Designing a nanobody against Entamoeba Enhancer of yellow 2

The site on the Entamoeba Enhancer of yellow 2 transcription factor poses a mixed chemical problem. Its helices present leucines, isoleucines and methionines beside acidic and amide side chains, so a binder must cover oily surface without stranding polar groups away from water or a partner.

Target sequence: MTTNLETNQVEYFVQNPASEAIVMKSYTKLSECGWRQYMIGKIGEDLRTLTESGVHPERLTEQKLEEIVQKHLDDFPPEIMNELMSDIIGFYEKA

Starting nanobody: EVQLVESGGGTVQPGGSLRLSCEVSGTGFLILGMGWDRQAPGKQRELVATITNGGITNYADSVKGRFAISRDKDKNTVYLEMNNLKPEDTAVYYCDVLSYSLRRGAEVNSWGQGTQVTVSS

Here is the predicted structure of the unmutated complex.
Amino acid sequence: MTTNLETNQVEYFVQNPASEAIVMKSYTKLSECGWRQYMIGKIGEDLRTLTESGVHPERLTEQKLEEIVQKHLDDFPPEIMNELMSDIIGFYEKA
Amino acid sequence: EVQLVESGGGTVQPGGSLRLSCEVSGTGFLILGMGWDRQAPGKQRELVATITNGGITNYADSVKGRFAISRDKDKNTVYLEMNNLKPEDTAVYYCDVLSYSLRRGAEVNSWGQGTQVTVSS
Repeated sequence: MTTNLETNQVEYFVQNPASEAIVMKSYTKLSECGWRQYMIGKIGEDLRTLTESGVHPERLTEQKLEEIVQKHLDDFPPEIMNELMSDIIGFYEKA
Repeated sequence: EVQLVESGGGTVQPGGSLRLSCEVSGTGFLILGMGWDRQAPGKQRELVATITNGGITNYADSVKGRFAISRDKDKNTVYLEMNNLKPEDTAVYYCDVLSYSLRRGAEVNSWGQGTQVTVSS
């Protein structure tokens, strides 16, 4: 039985086995170049600063966490970005 | 949800110039990068130019030296300056945003209507 994919194209991408390979390739490259550890460190510094100012981590909204992460994305590796964009655009074109 | 509005297309003669704009809005996502792709009649979509949040650009070989991508970080707006246009550049141009959300993961958003660029004598 086939899954109905009409309601959410993003959910179709995430559940498709071919998309898993795209995601795992990018994840592996981000880990190997040190990007993952870099981000963990930068986010951790910001969270400690908020905690020291009296903001409890349990009260952080999803939006606030996204703002914290977003400000450190300037250094996202451009080769990995280009490859991921190209792979995802190609995936959706064939669908 | 990511919202995209492309503008700036039109008809120009060979050698002409156009400047495309794309305004990105919405909440609940992180932007990893932006870019432009295009689809000419009878051809597959191709990534034309990309720009990182830090301003590092990349271009398809077919447009290097003629096109320039830039962005306004304050407005989440990306631009494509197209110079020395050729008939081969005739296509619908789409704005791309590589985004990430905690609920949905990574996605490229290219759902805009696109903007037509026509280069003809």

All structures and outcomes here are computed rather than measured, with each edit's effect inferred from the predicted interface. Numbering is sequential along each chain, and residues belong to the nanobody unless labelled as the target's. The parent sequence is the best design so far, and edits carry forward only where stated.

Design 1. In the I31R+T52R variant, the predicted interaction is greatly weakened. In the parent sequence, I31 hydrogen-bonds through its backbone to target Q70, and T52 rests against target P78 and M81. The variant cannot be placed reliably. Arginine may be too large and charged for that nonpolar patch, but either edit could be responsible.

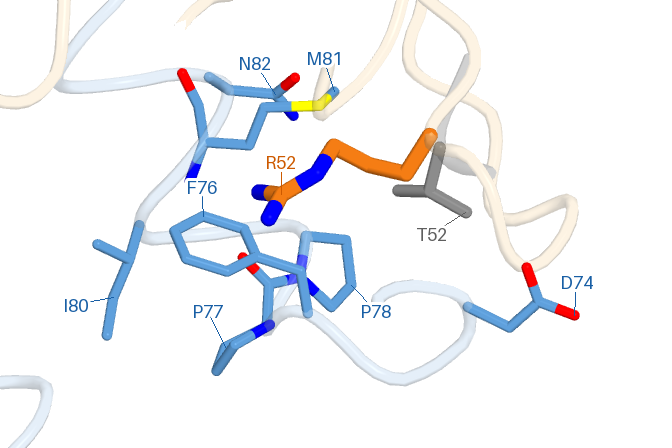
T52R overlaid on the parent's pose near target P78 and M81, with the old side chain gray, the new one orange and target residues blue. These views use one predicted model apiece and draw its polar contacts as dashes; the text follows the consensus of the predictions, so the two can differ.

Design 2. The N58Q+E107V variant is a stronger predicted binder than the parent sequence. N58 lay against target N82; the longer Q58 hydrogen-bonds to it and to the backbone of target P78. E107 had no steady partner, whereas V107 meets the hydrophobic target L84. Either gain could matter, and both edits carry forward.

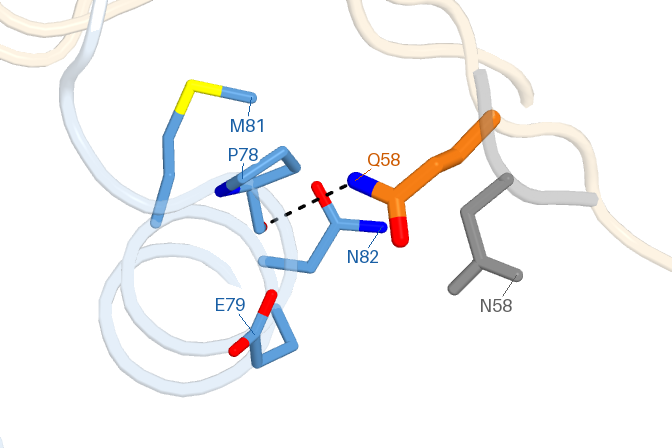
N58Q beside target P78 and N82.

Design 3. L32W+S110K versus the parent sequence: predicted to be far weaker. L32 sat against target L73 and F76, while S110 had no lasting contact. Tryptophan's bulk may be hard to accommodate here, though there is no dependable pose to inspect.

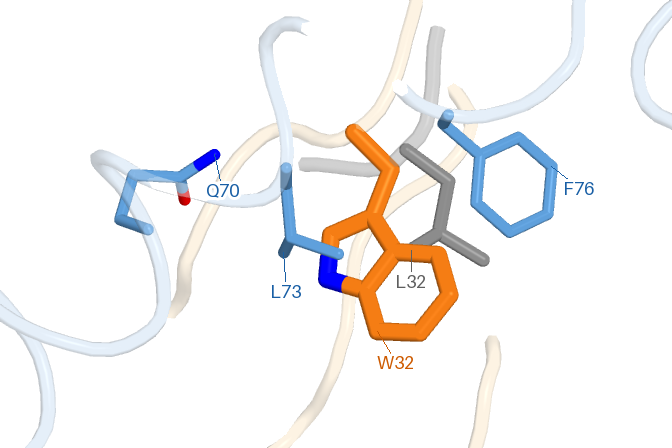
L32W overlaid on the parent's pose near target Q70, L73 and F76.

Design 4. The Q58N+L98K+S99F variant's modelled binding falls far short of the parent sequence's. Q58 supplied hydrogen bonds, S99 had no steady partner, and L98 covered target M81, L84 and M85. Burying lysine's charge in that oily patch is a plausible cost, but the new contacts are unresolved.

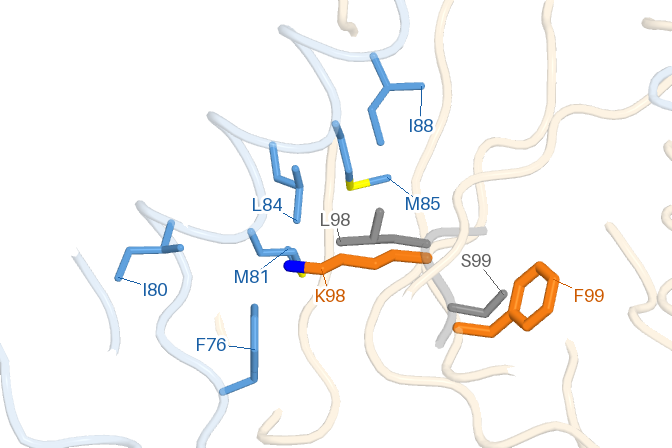
L98K+S99F overlaid on the parent's pose near target M81, L84 and M85.

Design 5. I31T+I56A+L102S leaves the predicted hold on the target much looser. I31 bonded through its backbone to target Q70, I56 touched target P78, and L102 lay along target E66. All three edits remove hydrocarbon surface, which may be why no convincing complex emerges.

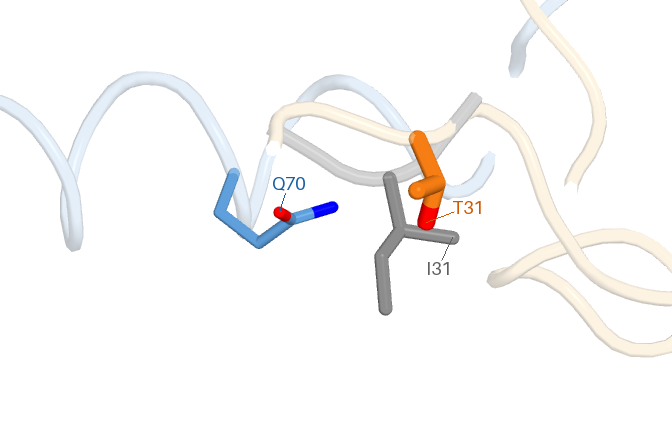
I31T overlaid on the parent's pose near target Q70.

Design 6. With L32W alone, predicted binding moves sharply downward. Replacing the leucine against target L73 and F76 is enough to leave the pose uncertain. In this parent sequence, tryptophan could therefore account for design 3 without S110K.

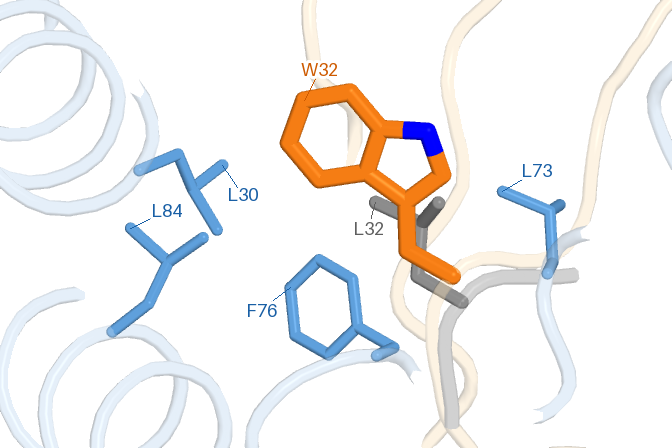
L32W with target L30, L73, F76 and L84.

Design 7. In the I31Q+N53D+V108T variant, the computed interaction is greatly weakened. The original residues met target Q70, D74 and V10, respectively, and their replacements cannot be located with confidence. Aspartate may repel target D74, while threonine offers target V10 a more polar neighbour.

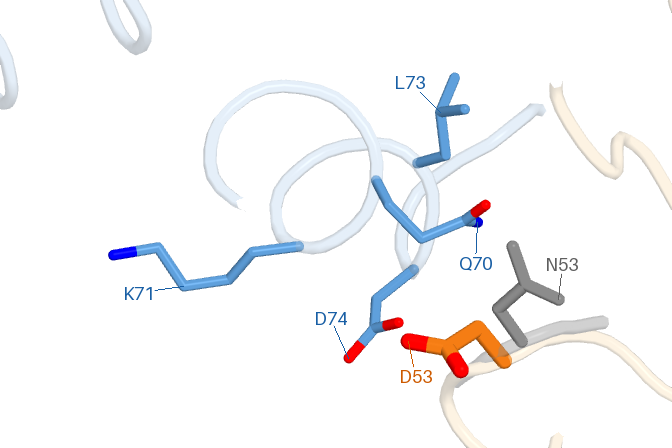
N53D overlaid on the parent's pose near target L73 and D74.

Design 8. The L32F+R104D+S110I variant is predicted to bind about as well as the parent sequence. F32 keeps leucine's contacts with target L73 and F76, and position 110 still lacks a steady partner. D104 loses arginine's salt bridge to target E11, suggesting that the bridge is dispensable or its loss is offset elsewhere.

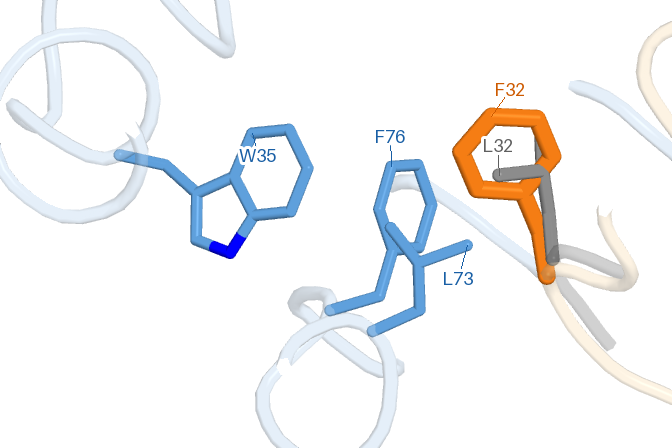
L32F beside target W35, L73 and F76.

Design 9. Q58N+V108F versus the parent sequence: stronger in the prediction. Restoring N58 gives up glutamine's hydrogen bonds, so these appear inessential. F108 meets target V10, as valine did, perhaps covering it more fully. Elsewhere, R103 gains a salt bridge to target E62. Both edits carry forward, their separate contributions unknown.

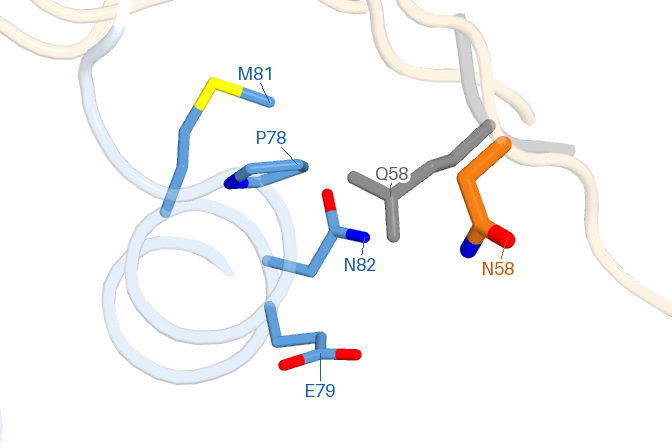
Q58N beside target P78 and N82.

Design 10. The G54N variant's predicted binding roughly parallels the parent sequence's. Glycine hydrogen-bonded to the backbone of target D74. Asparagine also bonds there and adds some packing, without evident net benefit, so G54 stays.

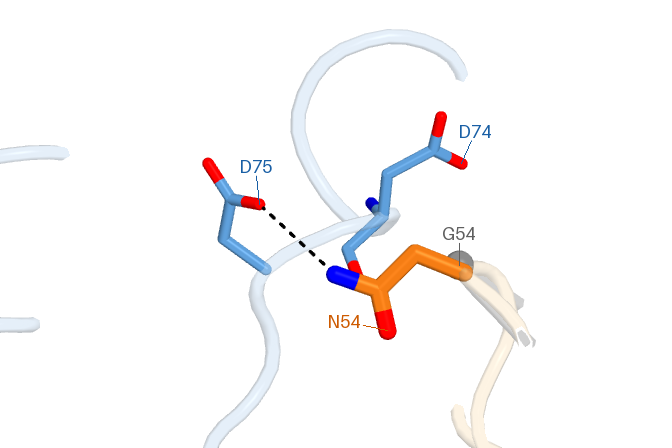
G54N beside target D74 and D75.

Design 11. L32W+A106I+S110K leaves the modelled hold on the target tighter. W32 retains target L73 and F76 and also reaches target L30 and L84, a hydrophobic cluster suited to its broad ring. I106 keeps alanine's contact with target V14, while K110 trades serine's contact with target E6 for a brush against target Q9 and V10. All three carry forward. The contrast with design 3 suggests that tryptophan's fit depends on A106I, the inherited Q58N+V108F, or both.

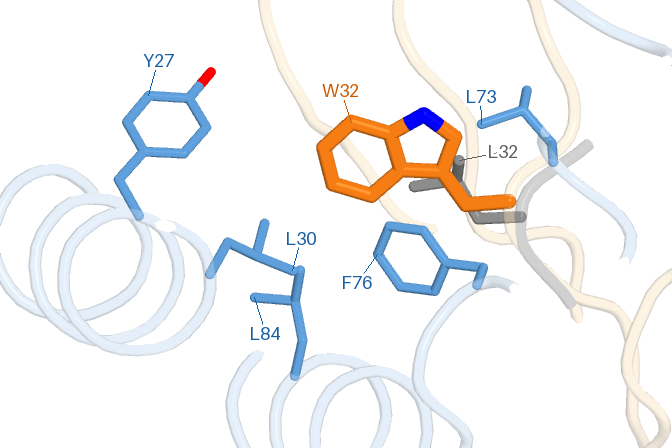
L32W among target Y27, L30, L73, F76 and L84.

Design 12. With N109L, predicted binding moves upward. Asparagine touched only target I88, whereas leucine spans target M85, I88 and I89. This lone edit probably helps by matching a nonpolar side chain to a nonpolar helix face, and it carries forward.

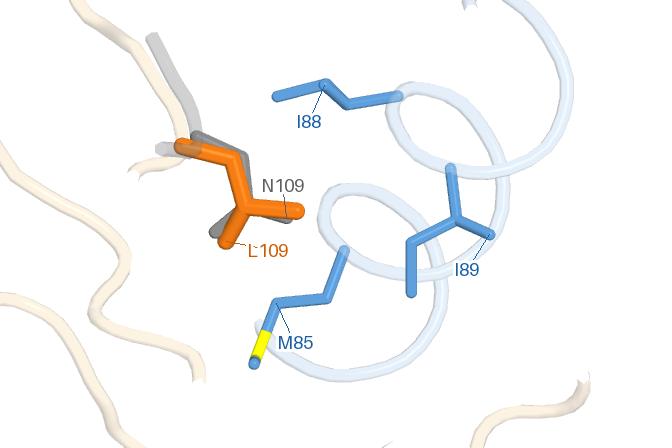
N109L beside target M85, I88 and I89.

Design 13. In the I51M+I106W+L109H variant, the predicted interaction is greatly weakened. Position 51 still only grazes target M81, and W106 stays on target V14. The more polar H109 keeps target I88 and I89 but loses target M85. That echoes design 12, although the other edits may share the cost.

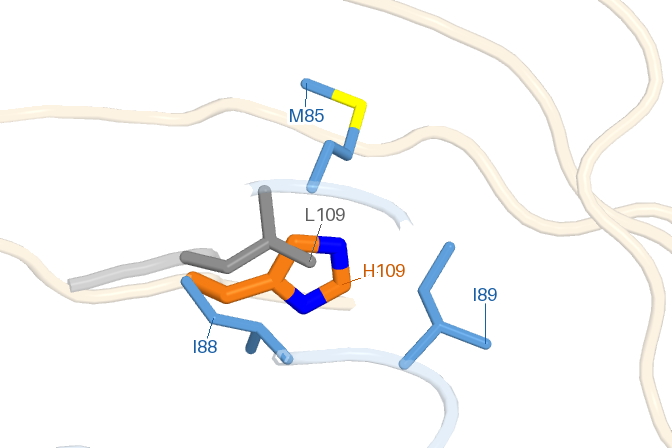
L109H beside target M85, I88 and I89.

Design 14. The L30H+T50Q+T52F variant is expected to bind far more weakly than the parent sequence. L30 lay across target E66, V69, Q70 and L73, T50 hydrogen-bonded to target N82, and T52 met target P78 and M81. No trustworthy pose results; larger residues may crowd the threonine sites, and histidine may replace leucine's packing poorly.

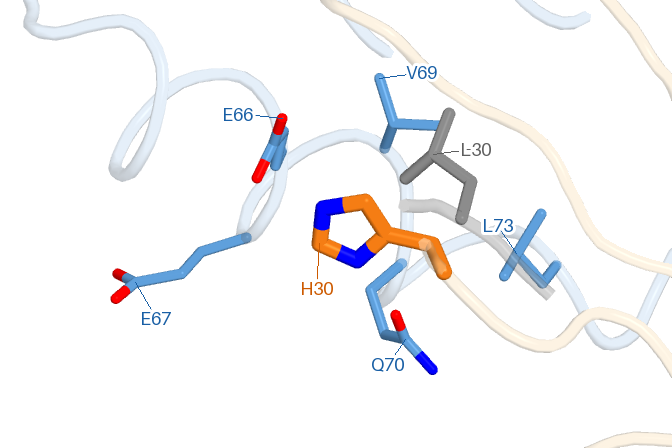
L30H with target E66, V69, Q70 and L73.

Design 15. L30Y+G33L versus the parent sequence: computed to be far weaker. L30 fitted along the helix bearing target V69, and G33 just reached target M81. Both edits add bulk, so crowding is plausible, but the variant's placement is too uncertain to confirm it.

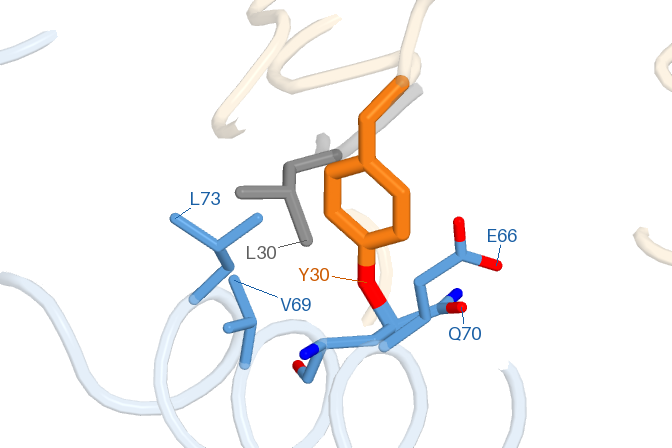
L30Y with target E66, V69, Q70 and L73.

Design 16. The G35H+K110N variant's predicted binding falls far below the parent sequence's. In the current parent, K110 forms a salt bridge with target E6, which the neutral N110 loses. H35 presses against target M85, which glycine only skimmed, and L47 loses its contact there. Lost charge pairing and crowding could both contribute.

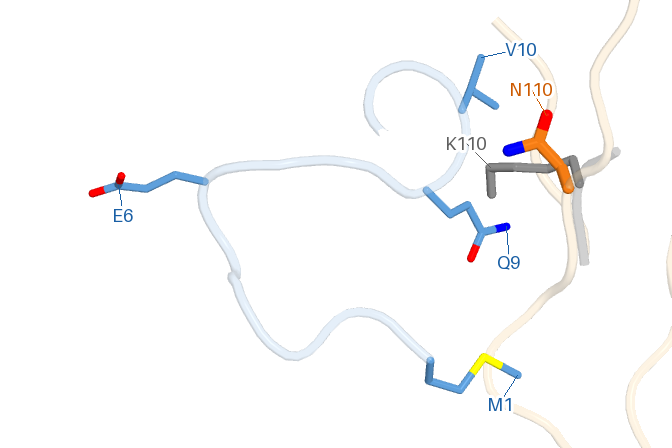
K110N near target E6, Q9 and V10.

Design 17. L30T+N53E+R103Y leaves the predicted hold on the target looser. The shorter T30 no longer reaches target L73. E53 exchanges a hydrogen bond to that residue's backbone for one to target Q70, and brings negative charge near target D74. Y103 gives up the salt bridge to target E62. Any of these could explain the decline.

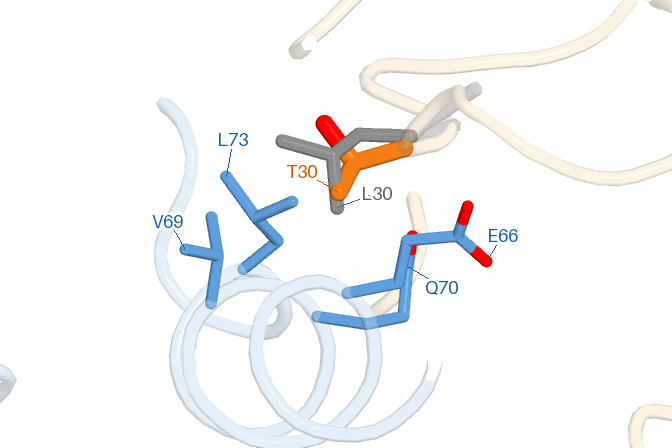
L30T beside target E66, V69, Q70 and L73.

The best overall is design 12, predicted to bind far better than the start, with a confidently modelled interface. It carries L32W+A106I+E107V+V108F+N109L+S110K.

Final sequence: EVQLVESGGGTVQPGGSLRLSCEVSGTGFLIWGMGWDRQAPGKQRELVATITNGGITNYADSVKGRFAISRDKDKNTVYLEMNNLKPEDTAVYYCDVLSYSLRRGIVFLKWGQGTQVTVSS

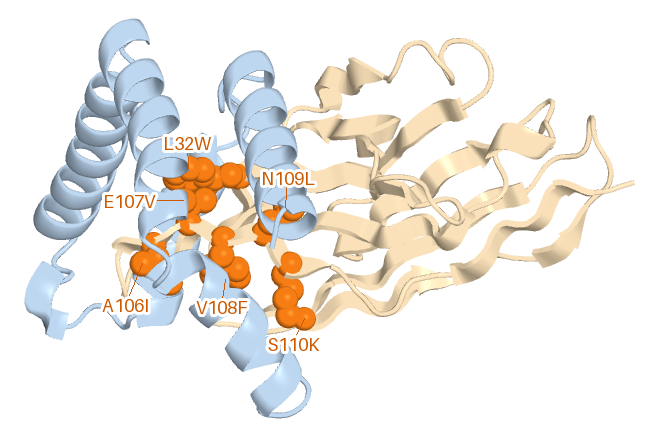
The final complex, with the target pale blue, the nanobody pale orange and side chains that differ from the start as orange spheres.

The predictions favor broad hydrophobic coverage of this target. In the CDR3 loop, the clearest evidence is for leucine at 109, on target M85, I88 and I89. L98 covers the adjoining patch, while I106, V107 and F108 extend nonpolar contact to target V14, V23 and V10, respectively. In CDR1, they favor leucine at 30 and a hydrophobic residue at 32, with tryptophan succeeding only alongside the later edits.

Around this core, the favored design keeps threonines at 50 and 52, a neutral hydrogen-bonding residue at 53, and positive K73, R103, R104 and K110 opposite target D74, E62, E11 and E6, though R104 seems replaceable. The predictions argue against charge at 98, polar residues at 109, acids at 53, and added bulk at 30, 33, 35, 50 or 52. Most of these cautions come from combined edits and remain tentative for any single position.